Reading the interface between an antibody Fv and ribosomal protein bS18

The starting design is an antibody Fv that sits against a helix and neighboring loops of small ribosomal subunit protein bS18, from the Terrabacteria group.

Target sequence: MSEQNSRPQNSERPQRSRRPQGGPRRRRKVDYIAANHIEFIDYKNTELLERFISERGKILPRRVTGTSAKNQRKVTTAIKRARIMALLPFVTED

Starting design: VH: QVQLQESGPGLVKPSQTLSLTCSFSGFSLSNSPNLVGWIRQPSGKGLEWLAHIQHLDRANYNPSLKSRLTISKDTSKNQVSLKITSVTAADTAVYFCAHLYLLSLAFDYWGQGTLVTVSS VL: DIQMTQSTSSLSASVGDRVTITCRASQSVGGFLNWYQQKPGKAVKLLIYYASSLQSGVPSRFSGSGSGTDYTLTISSLQQEDFATYFCQQTERIPWTFGQGTKLEIK

Backbone model:
Amino acid sequence: MSEQNSRPQNSERPQRSRRPQGGPRRRRKVDYIAANHIEFIDYKNTELLERFISERGKILPRRVTGTSAKNQRKVTTAIKRARIMALLPFVTED
Amino acid sequence: QVQLQESGPGLVKPSQTLSLTCSFSGFSLSNSPNLVGWIRQPSGKGLEWLAHIQHLDRANYNPSLKSRLTISKDTSKNQVSLKITSVTAADTAVYFCAHLYLLSLAFDYWGQGTLVTVSS
Amino acid sequence: DIQMTQSTSSLSASVGDRVTITCRASQSVGGFLNWYQQKPGKAVKLLIYYASSLQSGVPSRFSGSGSGTDYTLTISSLQQEDFATYFCQQTERIPWTFGQGTKLEIK
Repeated sequence: MSEQNSRPQNSERPQRSRRPQGGPRRRRKVDYIAANHIEFIDYKNTELLERFISERGKILPRRVTGTSAKNQRKVTTAIKRARIMALLPFVTED
Repeated sequence: QVQLQESGPGLVKPSQTLSLTCSFSGFSLSNSPNLVGWIRQPSGKGLEWLAHIQHLDRANYNPSLKSRLTISKDTSKNQVSLKITSVTAADTAVYFCAHLYLLSLAFDYWGQGTLVTVSS
Repeated sequence: DIQMTQSTSSLSASVGDRVTITCRASQSVGGFLNWYQQKPGKAVKLLIYYASSLQSGVPSRFSGSGSGTDYTLTISSLQQEDFATYFCQQTERIPWTFGQGTKLEIK
């Protein structure tokens, strides 16, 4: 099972949802932090944190990532710290 | 114990470069939780964030001013400098430097400010 | 840019009063909101960070609350030294922005 570290970006998974329902969509989202036994969410670990932001740098909601409320708060704080340290960008939308 | 003090030219002519220095004590820019930022306040107006710098020389800038701003530090002297190029009357303000603490995401200690006037 | 609006620019109160100062953001700031106190001739002082966390050394009569776009600073029993101008600030998005301030004056 070669799950990417990010929500797979599925580079080979074209957008099939032009079709409706019930496709082989991965609906179950697992809290990546809990599943990988990550006890400390380090703001310097940009590889980890990048799994939780969009291409525009926006923090992804729990619904998209499956992150627990507790871990979402920790990840959000770490991302904000990384942004202040100029290790991750702020949101780029105009 | 944390103290910051701004120094600057007082008066700068339009089109010139404004240079400011923040001298601080009670913390060091040799490690991660401490940053220094610059905020300004035009007379009778609100506060405007300009830039901040972290211990490895990475910085964030206010996008509206980014082309004119340069922030730098000298860790051994406990100093941070800000330069603003091509100044106009709109740059007349009191300039503050402040300690930005990573754990609170806030400016928890400020200098008293230094007035800079841009006049022809 | 996120605009921070403090709807009251000046507020009169007496020592002992409970005072509430409000701050509204033009979009959600997710609790990344700070409160500062400014007095003439003195350095600006941080009071509250992350919406409701009290800065070390700040008297417990100060408190912050709110979420999303709406935040408040409360002084439970006003003291003479609390007459000052109060600013909110968001750290959700660059540029970081401040409210225009609320001046708290003696009645």

All structures and binding changes here are a computational model's predictions, not observations. Binder residues are marked HC (heavy chain) or LC (light chain) and numbered sequentially along each chain; unmarked residues belong to the target.

HC Leu35, HC Leu102, HC Leu105 and LC Trp96 gather around the target's Ile84 and Met85, while the second HC binding loop hydrogen-bonds to the backbone from Arg83 to Ala86. LC Glu92 forms a salt bridge with Lys80, and LC Ile94 rests on Phe90. This design is our first baseline, the running best against which each variant is judged.

What happens with HC His55→Tyr, where the histidine only grazes Met85? Predicted affinity holds level, and the baseline stays. The tyrosine settles against Met85, but LC Glu92 loses a backbone hydrogen bond to Lys80, perhaps offsetting the gain.

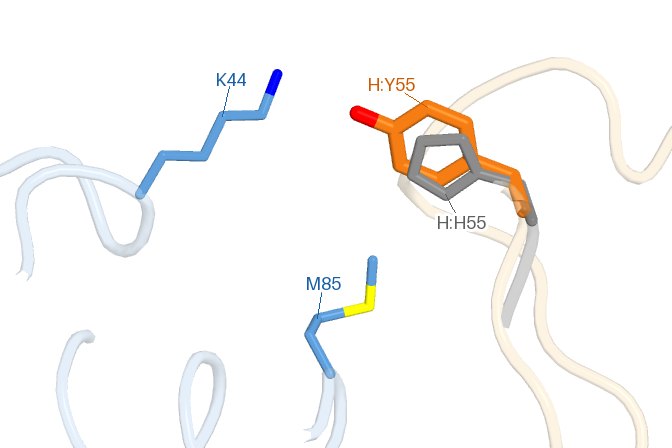
HC His55→Tyr beside Lys44 and Met85, with the old side chain gray, the new one orange and target residues blue. Here and below, any dashes link polar atoms that lie close in one sampled model; a bond that most other predictions lack is treated as absent in the text.

Suppose HC His55→Tyr comes with LC Arg93→Asn, replacing an arginine that hardly reaches Val91? This variant is superior by the score, and both swaps enter the baseline. The tyrosine again meets Met85, while the asparagine lies against Phe90 and hydrogen-bonds to the Val91 backbone. Since tyrosine alone changes little, the LC swap probably makes the difference, possibly by removing a long, positive side chain near a basic target.

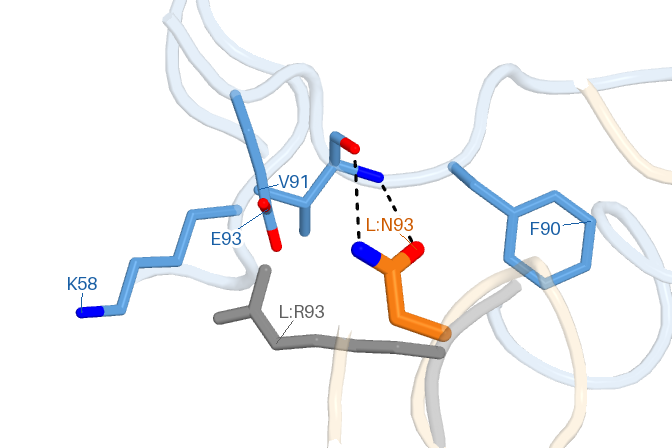
LC Arg93→Asn with Lys58, Phe90, Val91 and Glu93.

LC Trp96 leans on Ile84, so what does LC Trp96→Phe do? Predicted affinity rises sharply, and the swap is kept. Phenylalanine touches both Ile84 and Phe90, suggesting that the smaller ring fits better between these hydrophobic side chains.

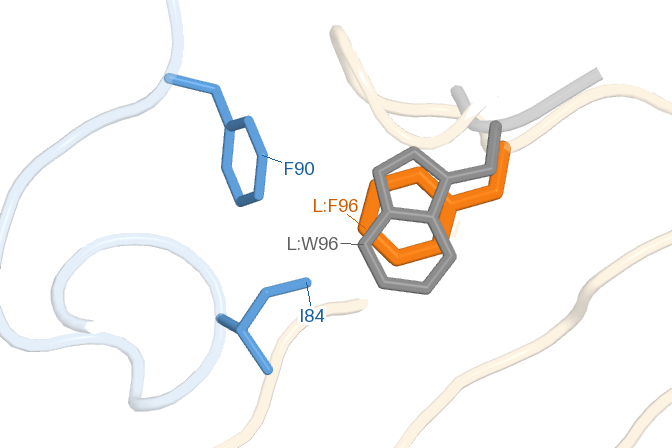
LC Trp96→Phe with Ile84 and Phe90.

How about HC Tyr55→Phe, on Met85, with HC Arg58→Gly, where arginine covers Ala86 and Leu87 and hydrogen-bonds to the Ala86 backbone? The pair is predicted to weaken binding and is dropped. Phenylalanine still meets Met85, but glycine scarcely reaches Ala86, so the missing side chain is the likelier cause.

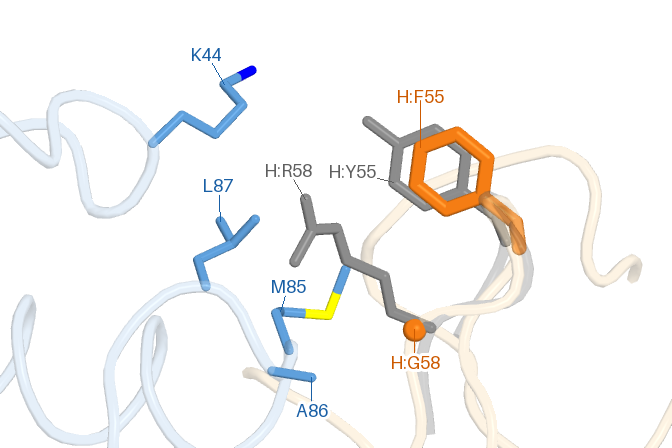
HC Arg58→Gly and HC Tyr55→Phe with Lys44, Met85, Ala86 and Leu87.

HC Leu102 contacts Tyr43, Arg81, Ile84 and Met85, and LC Phe32 lies on Lys80. What follows from HC Leu102→Tyr with LC Phe32→Gln? The model sees little difference, and the baseline stands. Tyrosine keeps all those neighbors except Ile84, and glutamine adds a hydrogen bond to Lys80, so gains and losses may balance.

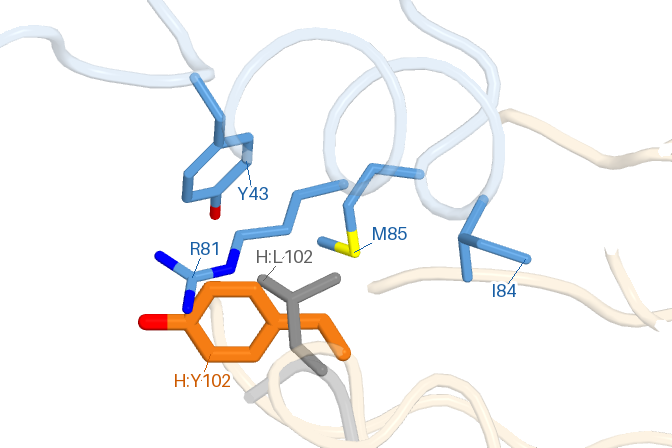
HC Leu102→Tyr with Tyr43, Arg81, Ile84 and Met85.

What if LC Glu92→Trp and LC Asn93→Leu replace the salt bridge partner of Lys80 and the asparagine beside Phe90 and Val91? The variant is far less likely to bind, by the model, and is set aside. It cannot be placed reliably on the target, so lost charge pairing and added bulk are only plausible explanations.

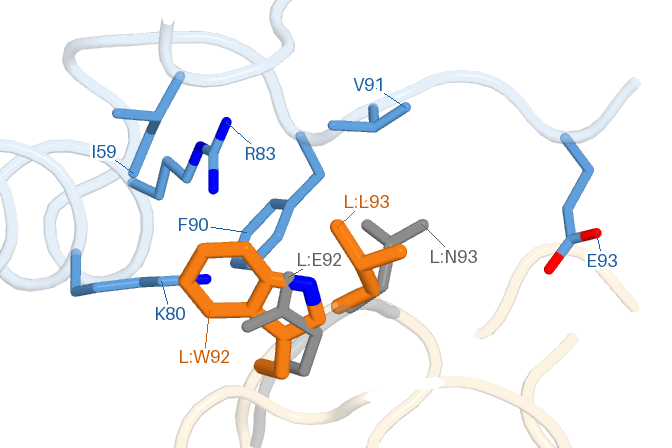
LC Glu92→Trp and LC Asn93→Leu laid onto the earlier pose, near Lys80, Arg83, Phe90 and Val91.

LC Gly30 has no steady contact, while LC Phe32 rests on Lys80. Where do LC Gly30→Asp and LC Phe32→Met take us? They are predicted to strengthen binding, and both join the baseline. Aspartate gives Lys80 another salt bridge, and methionine preserves the packing there. Charge pairing is an attractive explanation, though neither swap is tested alone.

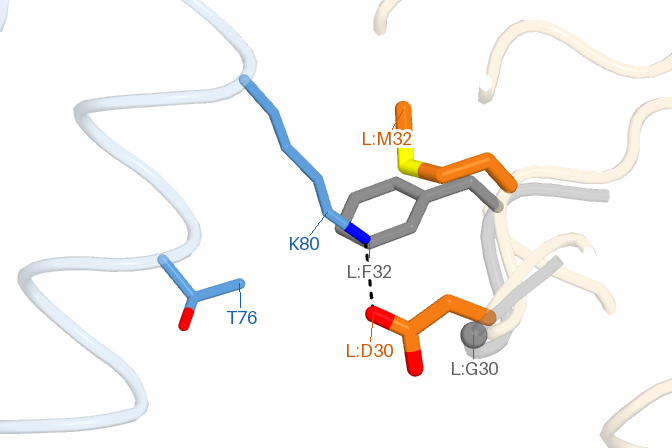
LC Gly30→Asp and LC Phe32→Met with Thr76 and Lys80.

What would you expect from HC Ser32→Thr, now at the fringe of Tyr43, Lys44 and Met85, plus HC Arg58→Lys, over Ala86 and Leu87? The pair is predicted to be harmless but is not adopted. Threonine stays peripheral, and lysine keeps the packing without the Ala86 hydrogen bond, which suggests that bond is dispensable.

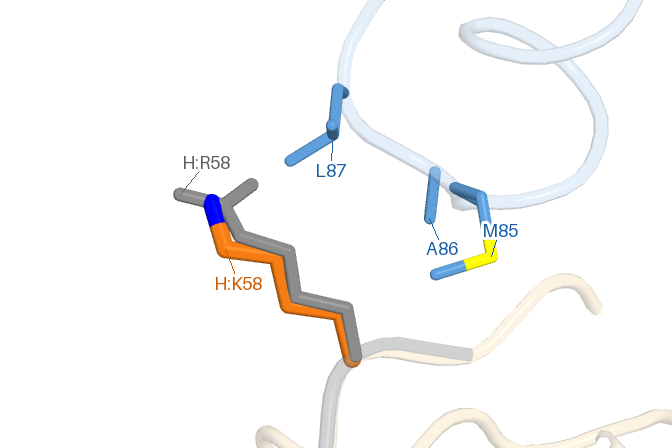
HC Arg58→Lys with Met85, Ala86 and Leu87.

Does LC Ile94→Val matter, given that the isoleucine sits on Phe90? Predicted affinity barely moves, leaving the baseline in place. Valine also reaches Phe90, so the extra carbon seems unnecessary.

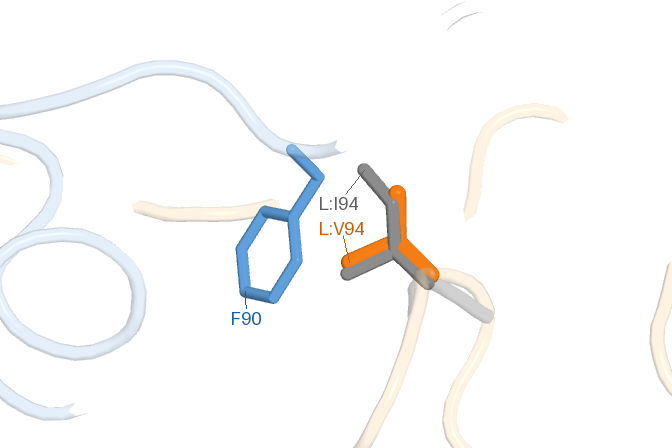
LC Ile94→Val with Phe90.

Take HC Ser32→Met at that same fringe, with HC Leu35→Tyr, where leucine touches Ile84 and Met85. What results? The variant is far inferior by the score and is discarded. The binder shifts: tyrosine hydrogen-bonds to the Met85 backbone, methionine skims Lys44, and HC Gln54 and HC Tyr55 lose their hold on Met85. The large ring may be crowding a central position.

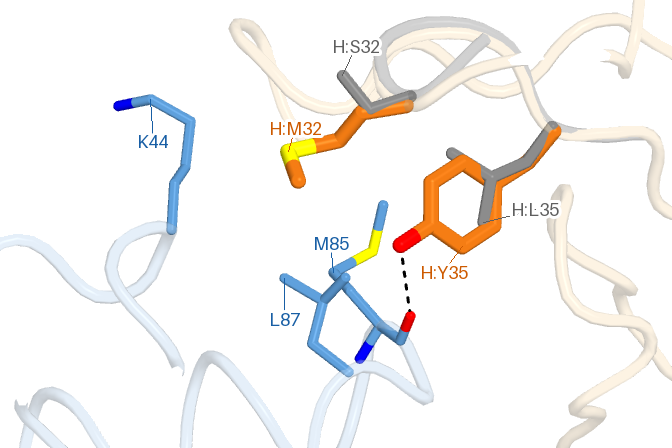
HC Leu35→Tyr and HC Ser32→Met with Lys44, Met85 and Leu87, the old binder laid onto the new pose.

And HC Leu102→Gln, where leucine now lies among Tyr43, Arg81 and Met85? Predicted affinity falls steeply, so leucine stays. Glutamine touches Tyr43, Lys44 and Met85 but leaves Arg81, the pose moves, and HC Leu35 parts from Ile84. A polar amide probably suits this largely hydrophobic patch poorly.

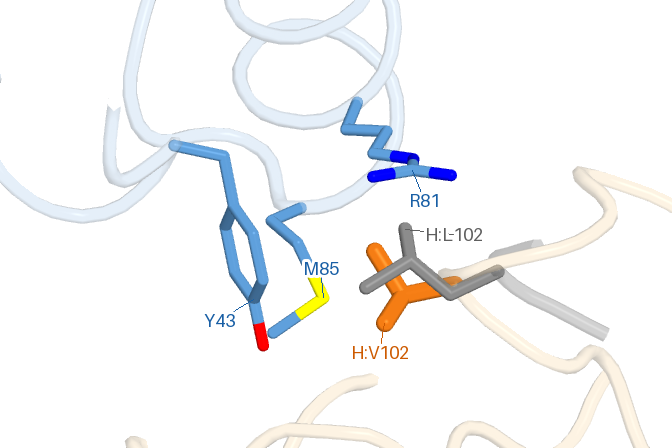
HC Leu102→Val with Tyr43, Arg81 and Met85.



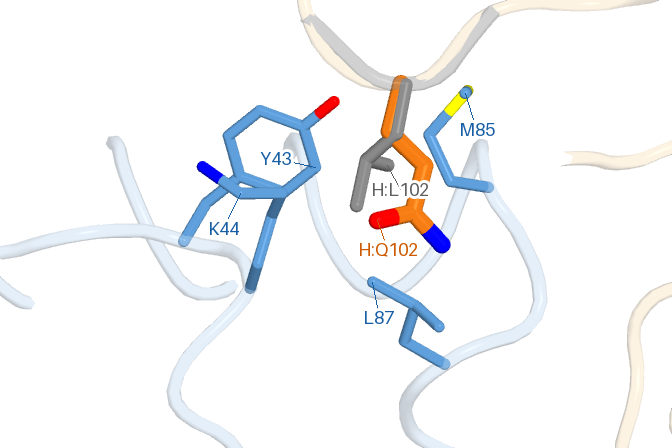
HC Leu102→Gln with Tyr43, Lys44, Met85 and Leu87, the old binder laid onto the new pose.

How does HC Leu35→Val, at Ile84 and Met85, fare alongside LC Glu92→Leu, at the Lys80 salt bridge? The combination is predicted to be harmful and is left behind. Valine retains only Met85, and leucine cannot pair with the lysine's charge. Either loss could be responsible.

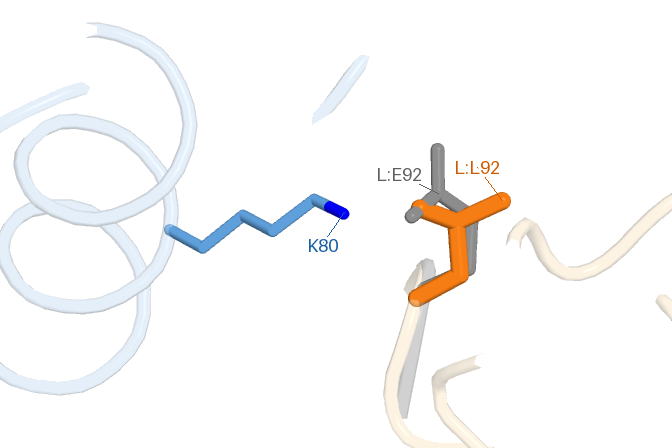
LC Glu92→Leu with Lys80.

What of two tyrosines, HC Arg58→Tyr over Ala86 and Leu87, and HC Leu103→Tyr, where leucine just brushes Arg81? The variant ties with the baseline and does not replace it. The first ring covers Ala86 and Leu87, and the second lies on Arg81. Coverage, more than charge, appears to count at HC position 58.

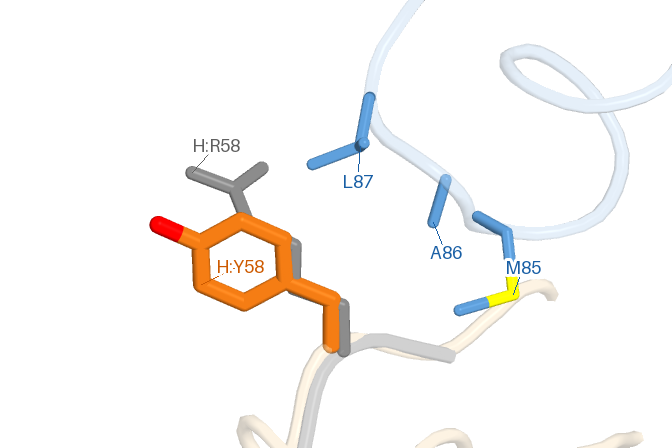
HC Arg58→Tyr with Met85, Ala86 and Leu87.

HC Asn60 hydrogen-bonds to the backbone of Arg83 and Ile84, and LC Asn93 engages Phe90 and Val91. What do HC Asn60→Leu and LC Asn93→Ser bring? Predicted binding is much the same, and neither is kept. Serine hardly touches Phe90, while leucine nestles against Ile84, Ala86 and Phe90, perhaps making up in packing for the lost bonds.

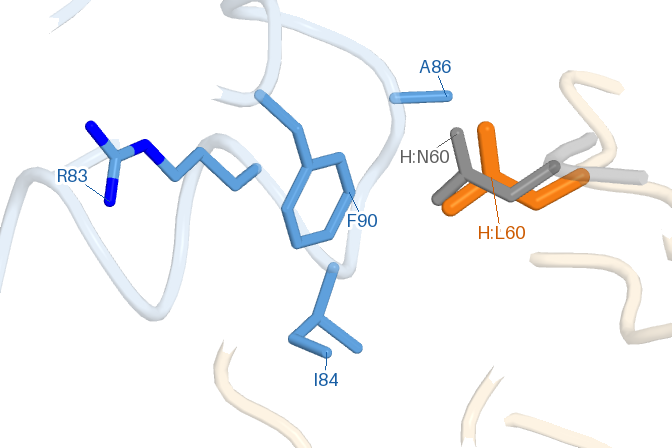
HC Asn60→Leu with Arg83, Ile84, Ala86 and Phe90.

Now consider HC Leu103→Asn, at the edge of Arg81, with LC Asp30→Asn, where aspartate pairs with Lys80. Which way does it go? It is predicted to weaken binding greatly, and the baseline holds. The salt bridge disappears, both asparagines make only glancing contact, and the binder shifts, taking HC Gln54 off Met85. Lost charge may contribute, but the swaps cannot be separated.

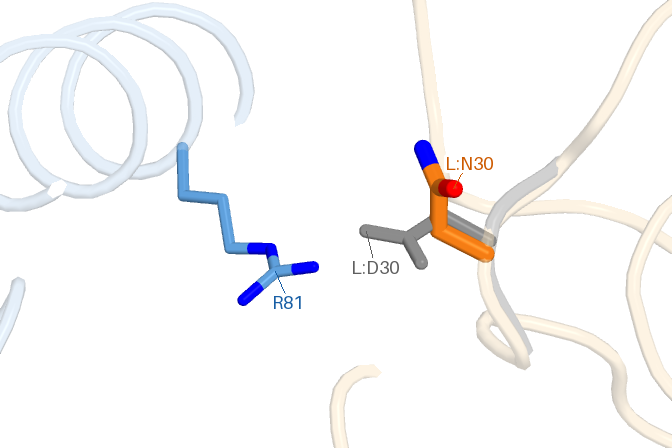
LC Asp30→Asn with Arg81, the old binder laid onto the new pose.

What if the peripheral HC Ser32→Met accompanies LC Glu92→Val, at the other salt bridge to Lys80? Predicted affinity falls, and the pair is dropped. Methionine gains packing on Tyr43, but valine only skirts Arg83 and Phe90. As in the other variants lacking this glutamate, the missing salt bridge is a likely cost.

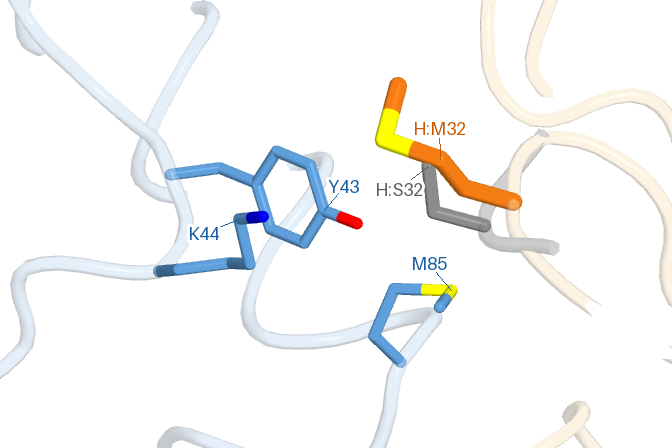
HC Ser32→Met with Tyr43, Lys44 and Met85.

How do HC Leu102→Val, among Tyr43, Arg81 and Met85, and LC Ile94→Leu, on Phe90, compare with the baseline? They are predicted to be harmless, with no gain to carry forward. Both keep their neighbors, suggesting that these sites accept similar hydrophobic shapes.

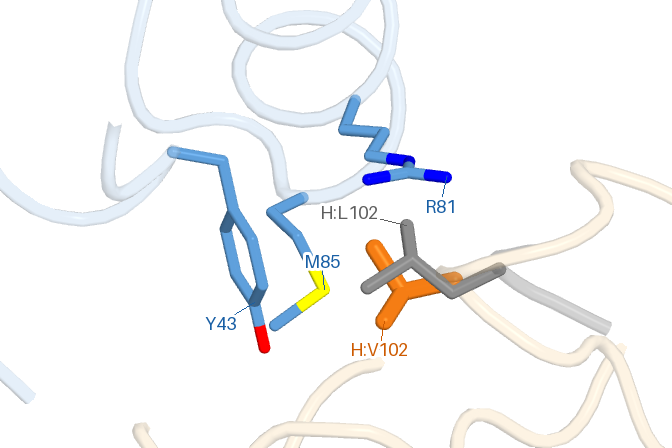
HC Leu102→Val with Tyr43, Arg81 and Met85.

The best design overall carries HC His55→Tyr, LC Gly30→Asp, LC Phe32→Met, LC Arg93→Asn and LC Trp96→Phe. By the model, it is far more likely to bind than the start, and its interface is predicted with confidence.

Final design: VH: QVQLQESGPGLVKPSQTLSLTCSFSGFSLSNSPNLVGWIRQPSGKGLEWLAHIQYLDRANYNPSLKSRLTISKDTSKNQVSLKITSVTAADTAVYFCAHLYLLSLAFDYWGQGTLVTVSS VL: DIQMTQSTSSLSASVGDRVTITCRASQSVDGMLNWYQQKPGKAVKLLIYYASSLQSGVPSRFSGSGSGTDYTLTISSLQQEDFATYFCQQTENIPFTFGQGTKLEIK

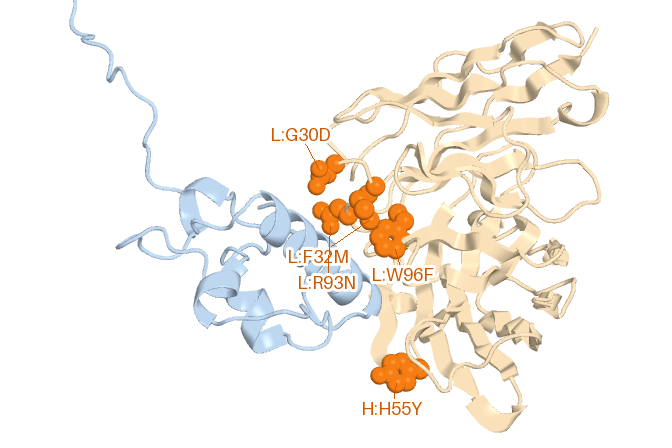
The whole final complex, with the target pale blue, the binder pale orange and side chains that differ from the start as orange spheres.

What, then, does this target want? The predictions favor hydrophobic cover for Ile84, Met85 and Phe90: leucine at HC 35, phenylalanine over tryptophan at LC 96, an aliphatic residue at LC 94, and leucine, valine or tyrosine at HC 102. They also favor acidic residues at LC 30 and LC 92 around Lys80, a small polar residue at LC 93, and enough side chain at HC 58 to cover Ala86 and Leu87. The hydrogen bond from HC Gln54 to the Met85 backbone looks worth preserving, since each shifted pose loses it.

The clearest thing to avoid, by the model, is glutamine at HC 102. Paired swaps also argue, less directly, against removing either acid, placing tyrosine or valine at HC 35, or cutting HC 58 back to glycine.